Q: The target is listed as RNA signal recognition particle, from Sphingomonadales: MVAGDDETPGYVDGCLTPVAAADRDAYLAFAADSATIFRDHGALRVVEGWGDDVPAGTHTDYARAVNLRDGEVACYSWIEWPSKDARDAGWQAVMADPRMADRAMPFDGRRMVYGGFVPIFDRRFGAEA

The starting design is a 63-residue minibinder: KNSGFLYFMYRFLYSQAKEKGSIKLLKKALKAAEKYKNSDDDDDEEVKEFLKKAKKLLKKLEQ

This is the structural model for those sequences.
């Protein structure tokens, strides 16, 4: 459970996606269009992180999590929702939205790692000192 | 690839259907899985096994 104001997310989807480095612009365009659809169906925030400094690990790492190939970048993204109920209803509406049916994915969706998460601690720090 | 969203969709809808005991969501998952099976990116064995499993659950829920 997250303490805060009405805009604090109650539920988060997390995703890790392998994307060919050459397809960065196509991925951004796809992600931006998708974000509009998620917003229309109740998402509070969508963030897309393009892998920049993703170190290799001895025991595990992000690359292993998605079986990253040479020439690919791991993309770390998430969707914030007001609640799990809002997230479940939102996804069902997104999946029924005709705008989703007409878009090519610039990555292999079968290789996405995806899950739903309950925020158990959420603290935002402002610019105040 | 267009079929990547159908792959995610049928698995996601099945998970929700199972959690909620929802025949409606399960039928949607089956429909998405059939569309995925018929796509260029079809994974014949995985989706065939899924369809068998999901139809078995549907019969159980409809009893």

Where do they meet?

A: The binder's first helix lies across a hydrophobic patch formed by the target's Trp91, Met95, Met100, Met105 and Tyr114. Target Lys84, Arg87, Asp88 and Gln92 form a polar rim, and the binder's second helix reaches target Gln92 and Arg110. All structures and binding outcomes here are computed predictions, not measurements.

Q: Binder Glu19 forms a salt bridge with target Lys84 near Asp88, Leu25 rests on target Gln92, and Asp41 has no stable contact. Briefly, E19Y/L25F/D41H and binding?

A: Predicted binding is greatly impaired. No reliable pose emerges, so the contacts cannot say why.

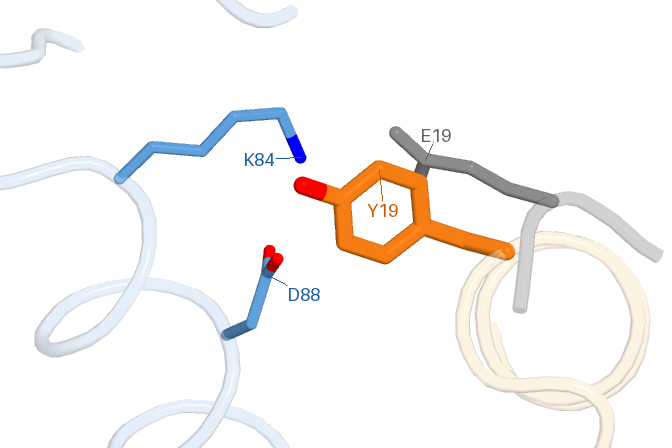
E19Y beside target Lys84 and Asp88, with the old side chain gray, the new one orange and target residues blue. These views use one predicted model apiece and draw its polar contacts as dashes; some don't hold up in repeat predictions, and the text doesn't count them.

Q: Leu13, in the binder's first helix, lies against target Met95. Is binding preserved in the L13N mutant?

A: Preserved and improved, by prediction, making this the working design. Asn13 and binder Lys28 both gain hydrogen bonds to target Gln92, although binder Phe8 and Leu25 lose some packing. An amide probably suits this border between patch and rim.

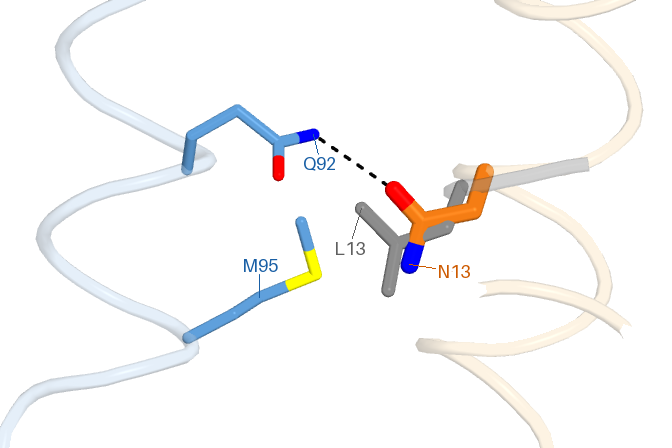
L13N with target Gln92 and Met95.

Q: Binder Asn2 touches target Asp102 and hydrogen-bonds to Ala104's backbone, Gly4 grazes target Met105 and Gly109, and Tyr7 leans on target Arg110. What does N2D/G4N/Y7N do?

A: It impairs predicted binding and is dropped. Asn4 bonds to the target backbone at Phe107 and Gly109, and Asn7 still meets Arg110, but Asp2 only brushes the target. Losing the ring and the grip at position 2 may outweigh the new bonds.

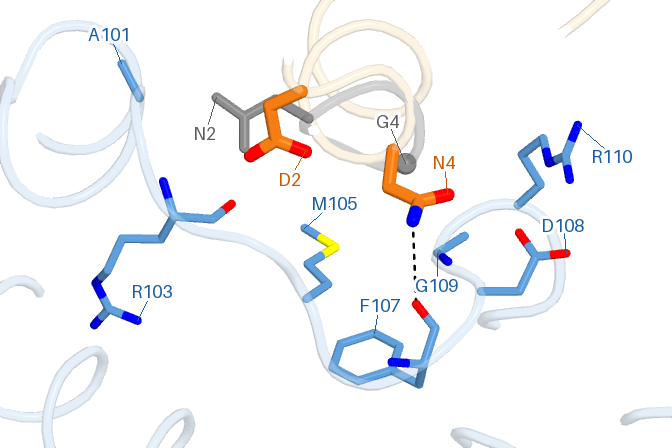
G4N and N2D among target Arg103, Met105, Phe107 and Gly109.

Q: Binder Phe5 sits on target Met95, Met100 and Ala101, while Lys1 skims target Ala104 and Met105, and Arg11 skims target Tyr114. How would you characterise K1I/F5W/R11H?

A: Improved binding is predicted, and all three mutations carry forward. Trp5 spans target Trp91, Val94, Met95 and Met100, Ile1 settles on Ala101, and His11 stays peripheral. Fuller hydrophobic coverage plausibly outweighs a lost salt bridge between binder Asp42 and target Arg110.

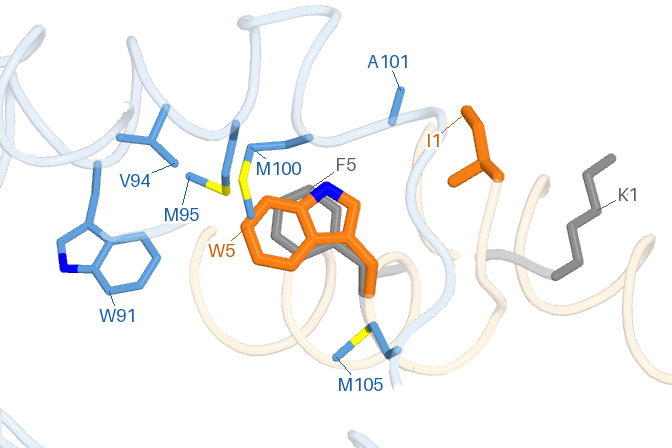
F5W and K1I with target Trp91, Val94, Met95, Met100 and Ala101.

Q: Binder Gly4 lightly touches target Met105, Gly109 and Arg110. G4S and binding?

A: Essentially no predicted effect, so glycine stays. Serine hydrogen-bonds to the backbone of target Gly109, perhaps merely replacing a bond to water.

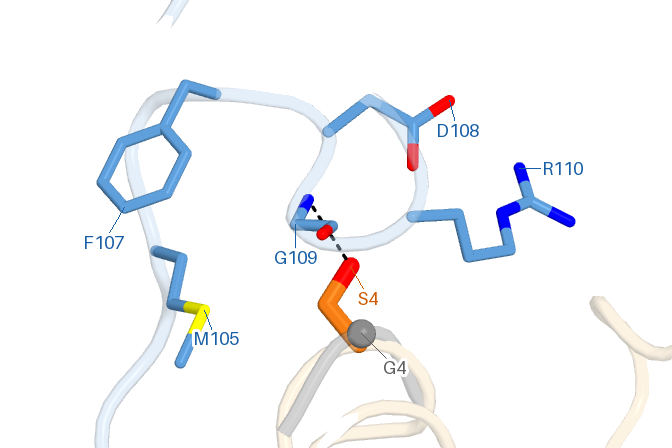
G4S beside target Met105, Gly109 and Arg110.

Q: Binder Tyr7 lies on target Arg110, Glu19 pairs with target Lys84, and Leu25 now just grazes target Gln92. Does Y7F/E19H/L25E preserve binding?

A: No, predicted binding falls sharply. Phe7 keeps the packing and Glu25 remains marginal, but His19 loses contact. The missing salt bridge is a plausible cause, though this mutant does not isolate it.

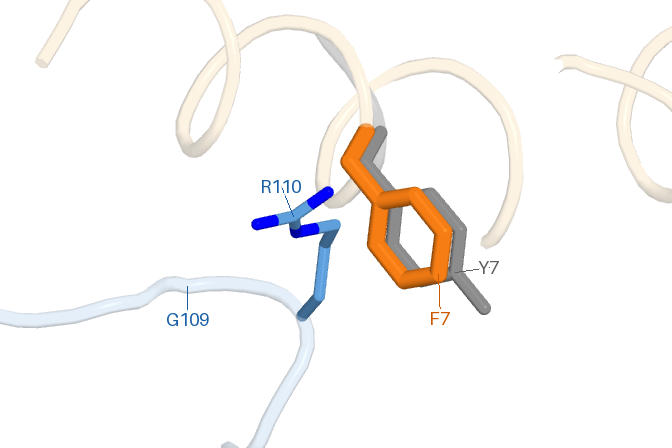
Y7F with target Gly109 and Arg110.

Q: Binder Trp5 covers target Trp91, Val94, Met95 and Met100. Explain what W5L does.

A: It impairs modelled binding. Of those partners, leucine keeps only Met100, suggesting that it takes a broad side chain to span this patch.

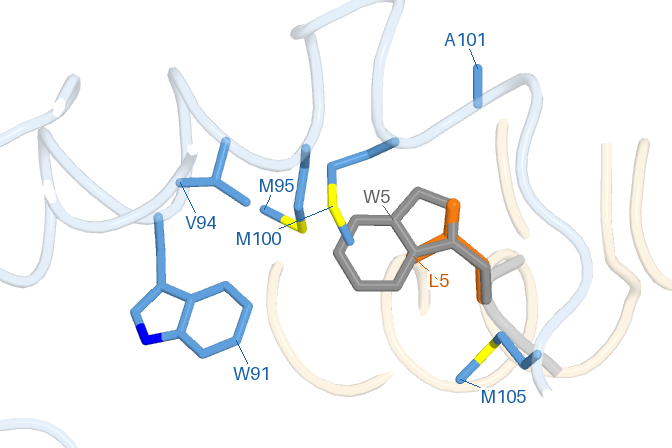
W5L among target Trp91, Val94, Met95 and Met100.

Q: Asn2, in the binder's opening loop, now rests against target Met105. What is the outcome of N2V?

A: Severely impaired binding is predicted. Valine finds no lasting contact. Its branched, nonpolar side chain may fit poorly beside the exposed backbone of the target's loop.

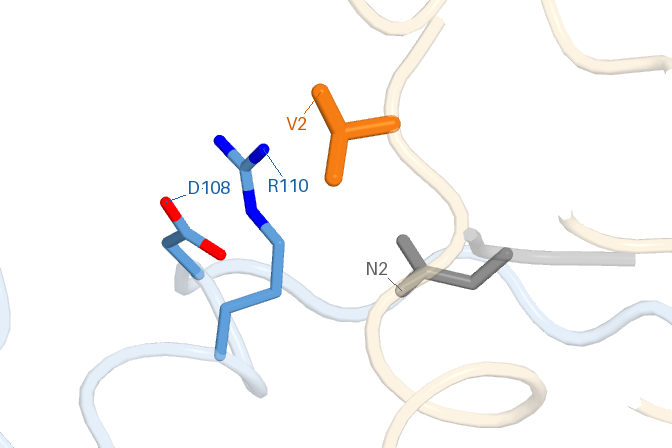
N2V near target Asp108 and Arg110, with the old binder overlaid on the new pose.

Q: Binder Ile1 and Asn2 contact target Ala101 and Met105 respectively, and Lys28 hydrogen-bonds to target Gln92. Briefly, I1V/N2L/K28M?

A: It greatly weakens predicted binding. Val1 and Leu2 largely disengage, and Met28 touches Gln92 without a hydrogen bond. Binder Asn13 and Tyr36 also lose their bonds to target Gln92 and Arg110, so the damage probably spreads across the interface.

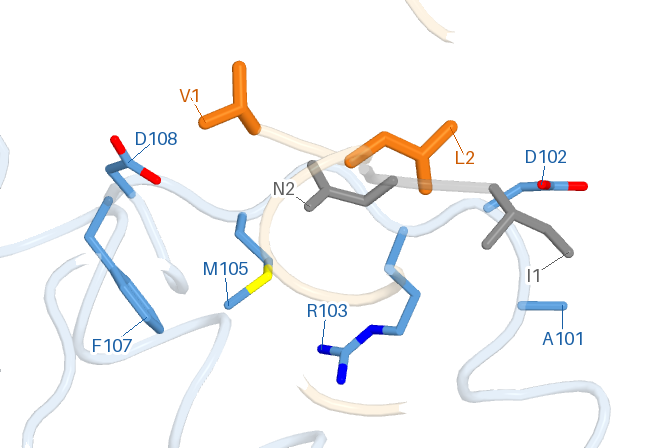
N2L and I1V with target Ala101, Asp102, Arg103 and Met105.

Q: Binder Asn2 lies on target Met105, while Tyr10 and Leu26 have no regular target partner. Is binding preserved in N2D/Y10M/L26A?

A: Preserved and improved in the prediction, so this becomes the working design. Asp2 keeps the packing and hydrogen-bonds to Met105's backbone, and binder Trp5 now reaches Met105 too. Met10 and Ala26 stay off the interface. A short hydrogen-bond acceptor may suit this loop, but N2D also appears in the weaker N2D/G4N/Y7N, so it cannot take sole credit.

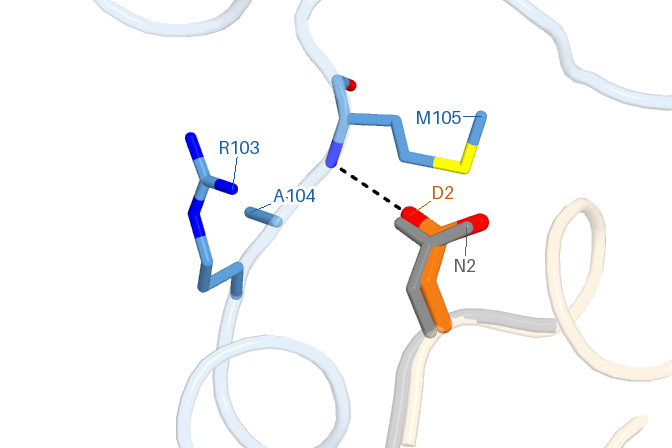
N2D beside target Arg103, Ala104 and Met105.

Q: Binder Leu30 and Lys37 in the second helix, and Asp42 in the following loop, make no consistent target contact. What does L30V/K37L/D42E do?

A: It leaves computed binding about the same and is not kept. The replacements also stay clear of the target, which likely explains it.

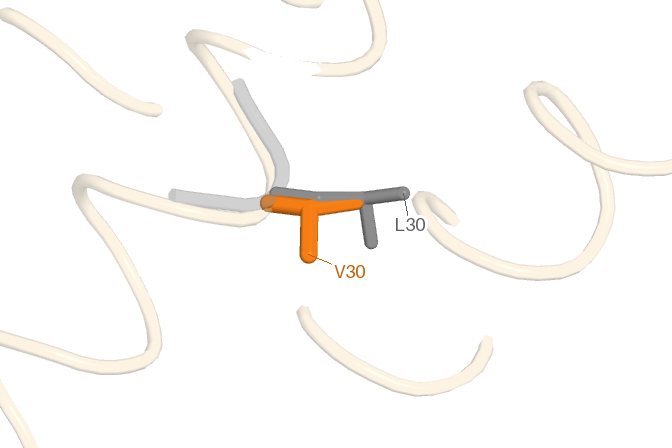
L30V, with no target residue close enough to draw.

Q: Binder Ile1 touches target Ala101, and Phe12 covers target Arg87, Trp91 and Met95. Binder Asn13 bonds to target Gln92 and touches Met95. Characterise I1V/F12Y/N13S.

A: Much weaker predicted binding. Val1 and Tyr12 keep their packing, and Tyr12 adds a hydrogen bond to Arg87. However, Ser13 scarcely reaches the target, and Gln92 loses its bonds to binder positions 13 and 28. Serine may be too short.

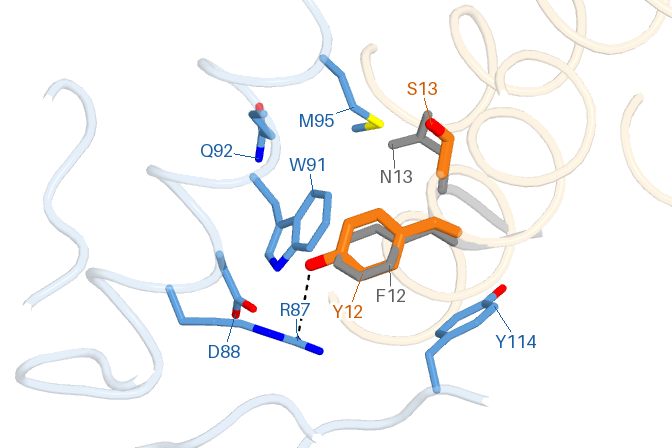
F12Y and N13S with target Arg87, Trp91, Gln92 and Met95.

Q: Binder Phe8 presses on target Trp91 and Tyr114, while Asn13 and Leu25 both meet target Gln92. F8L/N13Y/L25Q and binding?

A: A large loss is predicted. Leu8 keeps only Tyr114, and Tyr13 lies on Gln92 and Met95 without hydrogen bonding. Gln25 bonds to Gln92, but apparently cannot make up for those changes.

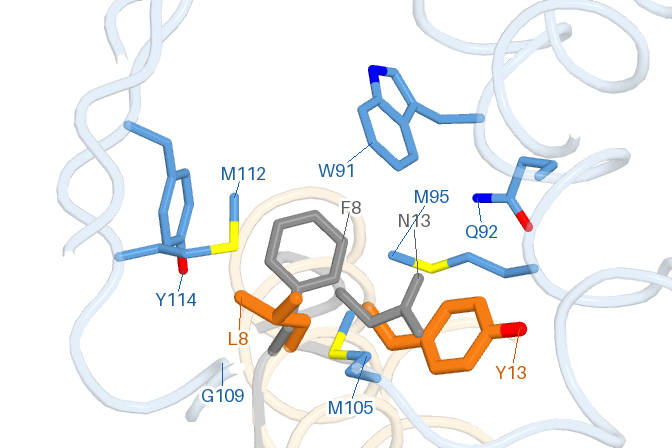
F8L and N13Y with target Trp91, Gln92, Met95 and Tyr114.

Q: Binder Tyr7 and Met9 contact target Arg110 and Met95 respectively, and Gln16 hydrogen-bonds to target Asp88 and Gln92. Does binding hold up in Y7W/M9N/Q16R?

A: No, it is predicted to drop. Trp7 and Asn9 keep the same partners. Arg16 trades the hydrogen bonds for a salt bridge to Asp88, but sits near target Lys84 and Arg87, which probably repel it.

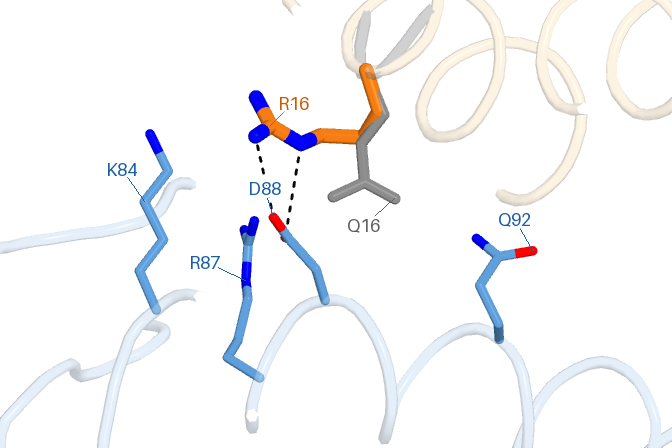
Q16R among target Lys84, Arg87, Asp88 and Gln92.

Q: Tyr36, on the binder's second helix, lies against target Arg110 and hydrogen-bonds to it. Explain what Y36Q does.

A: It impairs predicted binding. Gln36 loses hold of Arg110, suggesting that polarity alone cannot replace tyrosine's reach and flat ring.

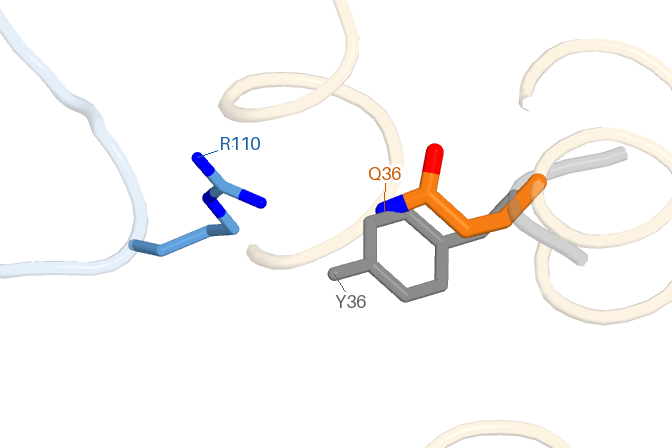
Y36Q beside target Arg110.

Q: Binder Asp43 sits in a loop with no stable target contact. What is the outcome of D43G?

A: Essentially unchanged binding is expected, and aspartate stays. Glycine makes no contact either, so this position probably contributes little.

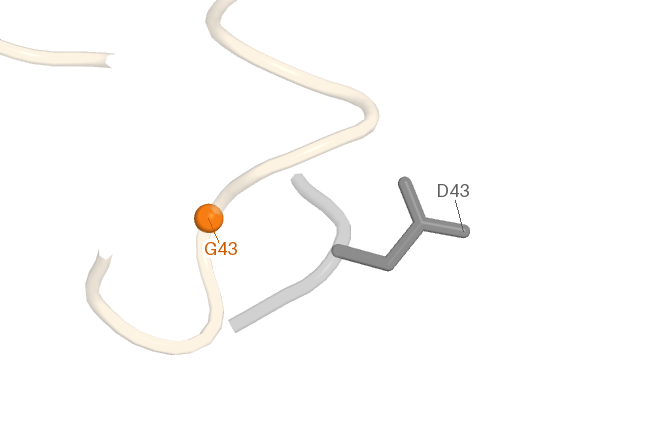
D43G with the old binder overlaid on the new pose and no target residue close enough to draw.

Q: Binder Trp5 and Phe12 share target Trp91 and Met95, while Gln16 bridges target Asp88 and Gln92. Briefly, W5M/F12V/Q16N?

A: It severely impairs predicted binding. There is no trustworthy pose to inspect, though removing two rings and shortening the amide could strip away much of the interface.

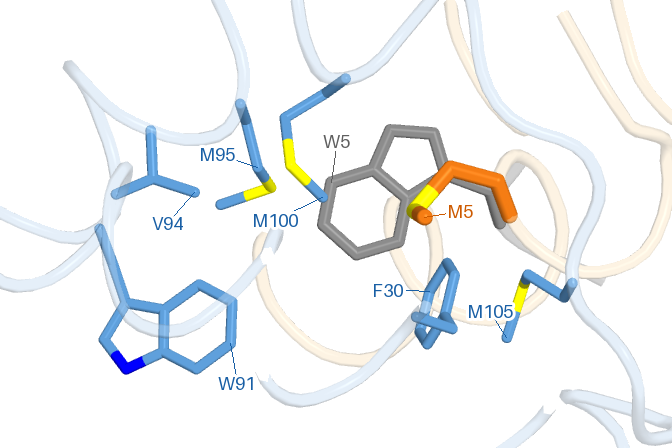
W5M with target Trp91, Met95, Met100 and Met105.

Q: Binder Phe12 covers target Arg87, Trp91 and Met95, Gln16 bonds to target Asp88 and Gln92, and Tyr36 holds target Arg110. Is binding preserved in F12Q/Q16S/Y36Q?

A: No, modelled binding is greatly reduced. Gln12 and Gln36 only brush the target, and Ser16 disengages. Lost packing and lost hydrogen bonds likely both contribute.

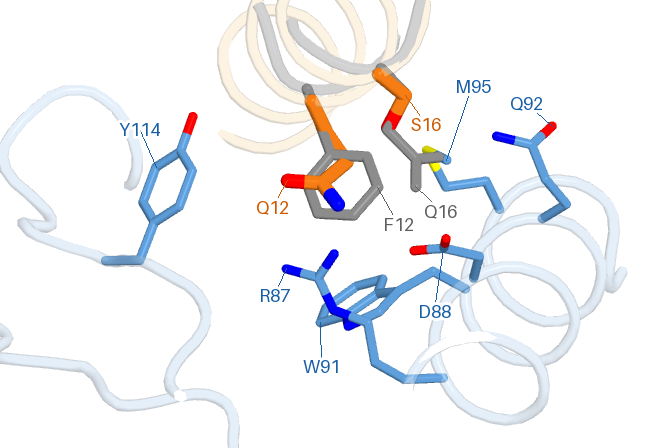
F12Q and Q16S with target Arg87, Asp88, Trp91, Gln92 and Met95.

Q: Which design comes out best?

A: The one carrying K1I/N2D/F5W/Y10M/R11H/L13N/L26A: IDSGWLYFMMHFNYSQAKEKGSIKLAKKALKAAEKYKNSDDDDDEEVKEFLKKAKKLLKKLEQ

It is predicted to bind far better than the start, with a confidently modelled interface.

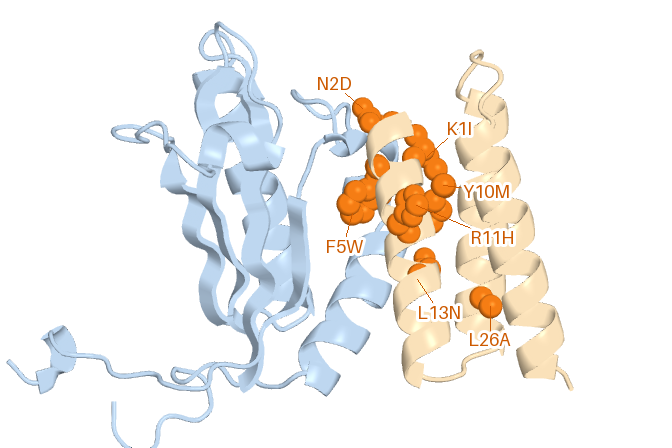
The final complex, with the target pale blue, the binder pale orange and side chains that differ from the start as orange spheres.

Q: What does this target want from a binder?

A: The predictions favor aromatic coverage of the target's patch around Trp91 and Met95, supplied by binder Trp5, Phe8 and Phe12, with Met9 alongside. They also favor binder Tyr36 against target Arg110, where Tyr7 rests too. Single mutations support Trp5 and Tyr36, while the evidence for the other rings comes from combined changes.

At the rim they favor matched polar groups: binder Asn13 and Lys28 for target Gln92, Gln16 for target Asp88 and Gln92, and Glu19 for target Lys84. At the binder's tip, Ile1 and a short polar residue at position 2 appear to suit the target's stretch from Ala101 to Met105.

They disfavor smaller replacements for the interface rings, valine or leucine at binder position 2 and, less certainly, a positive charge at 16 or the loss of the negative one at 19.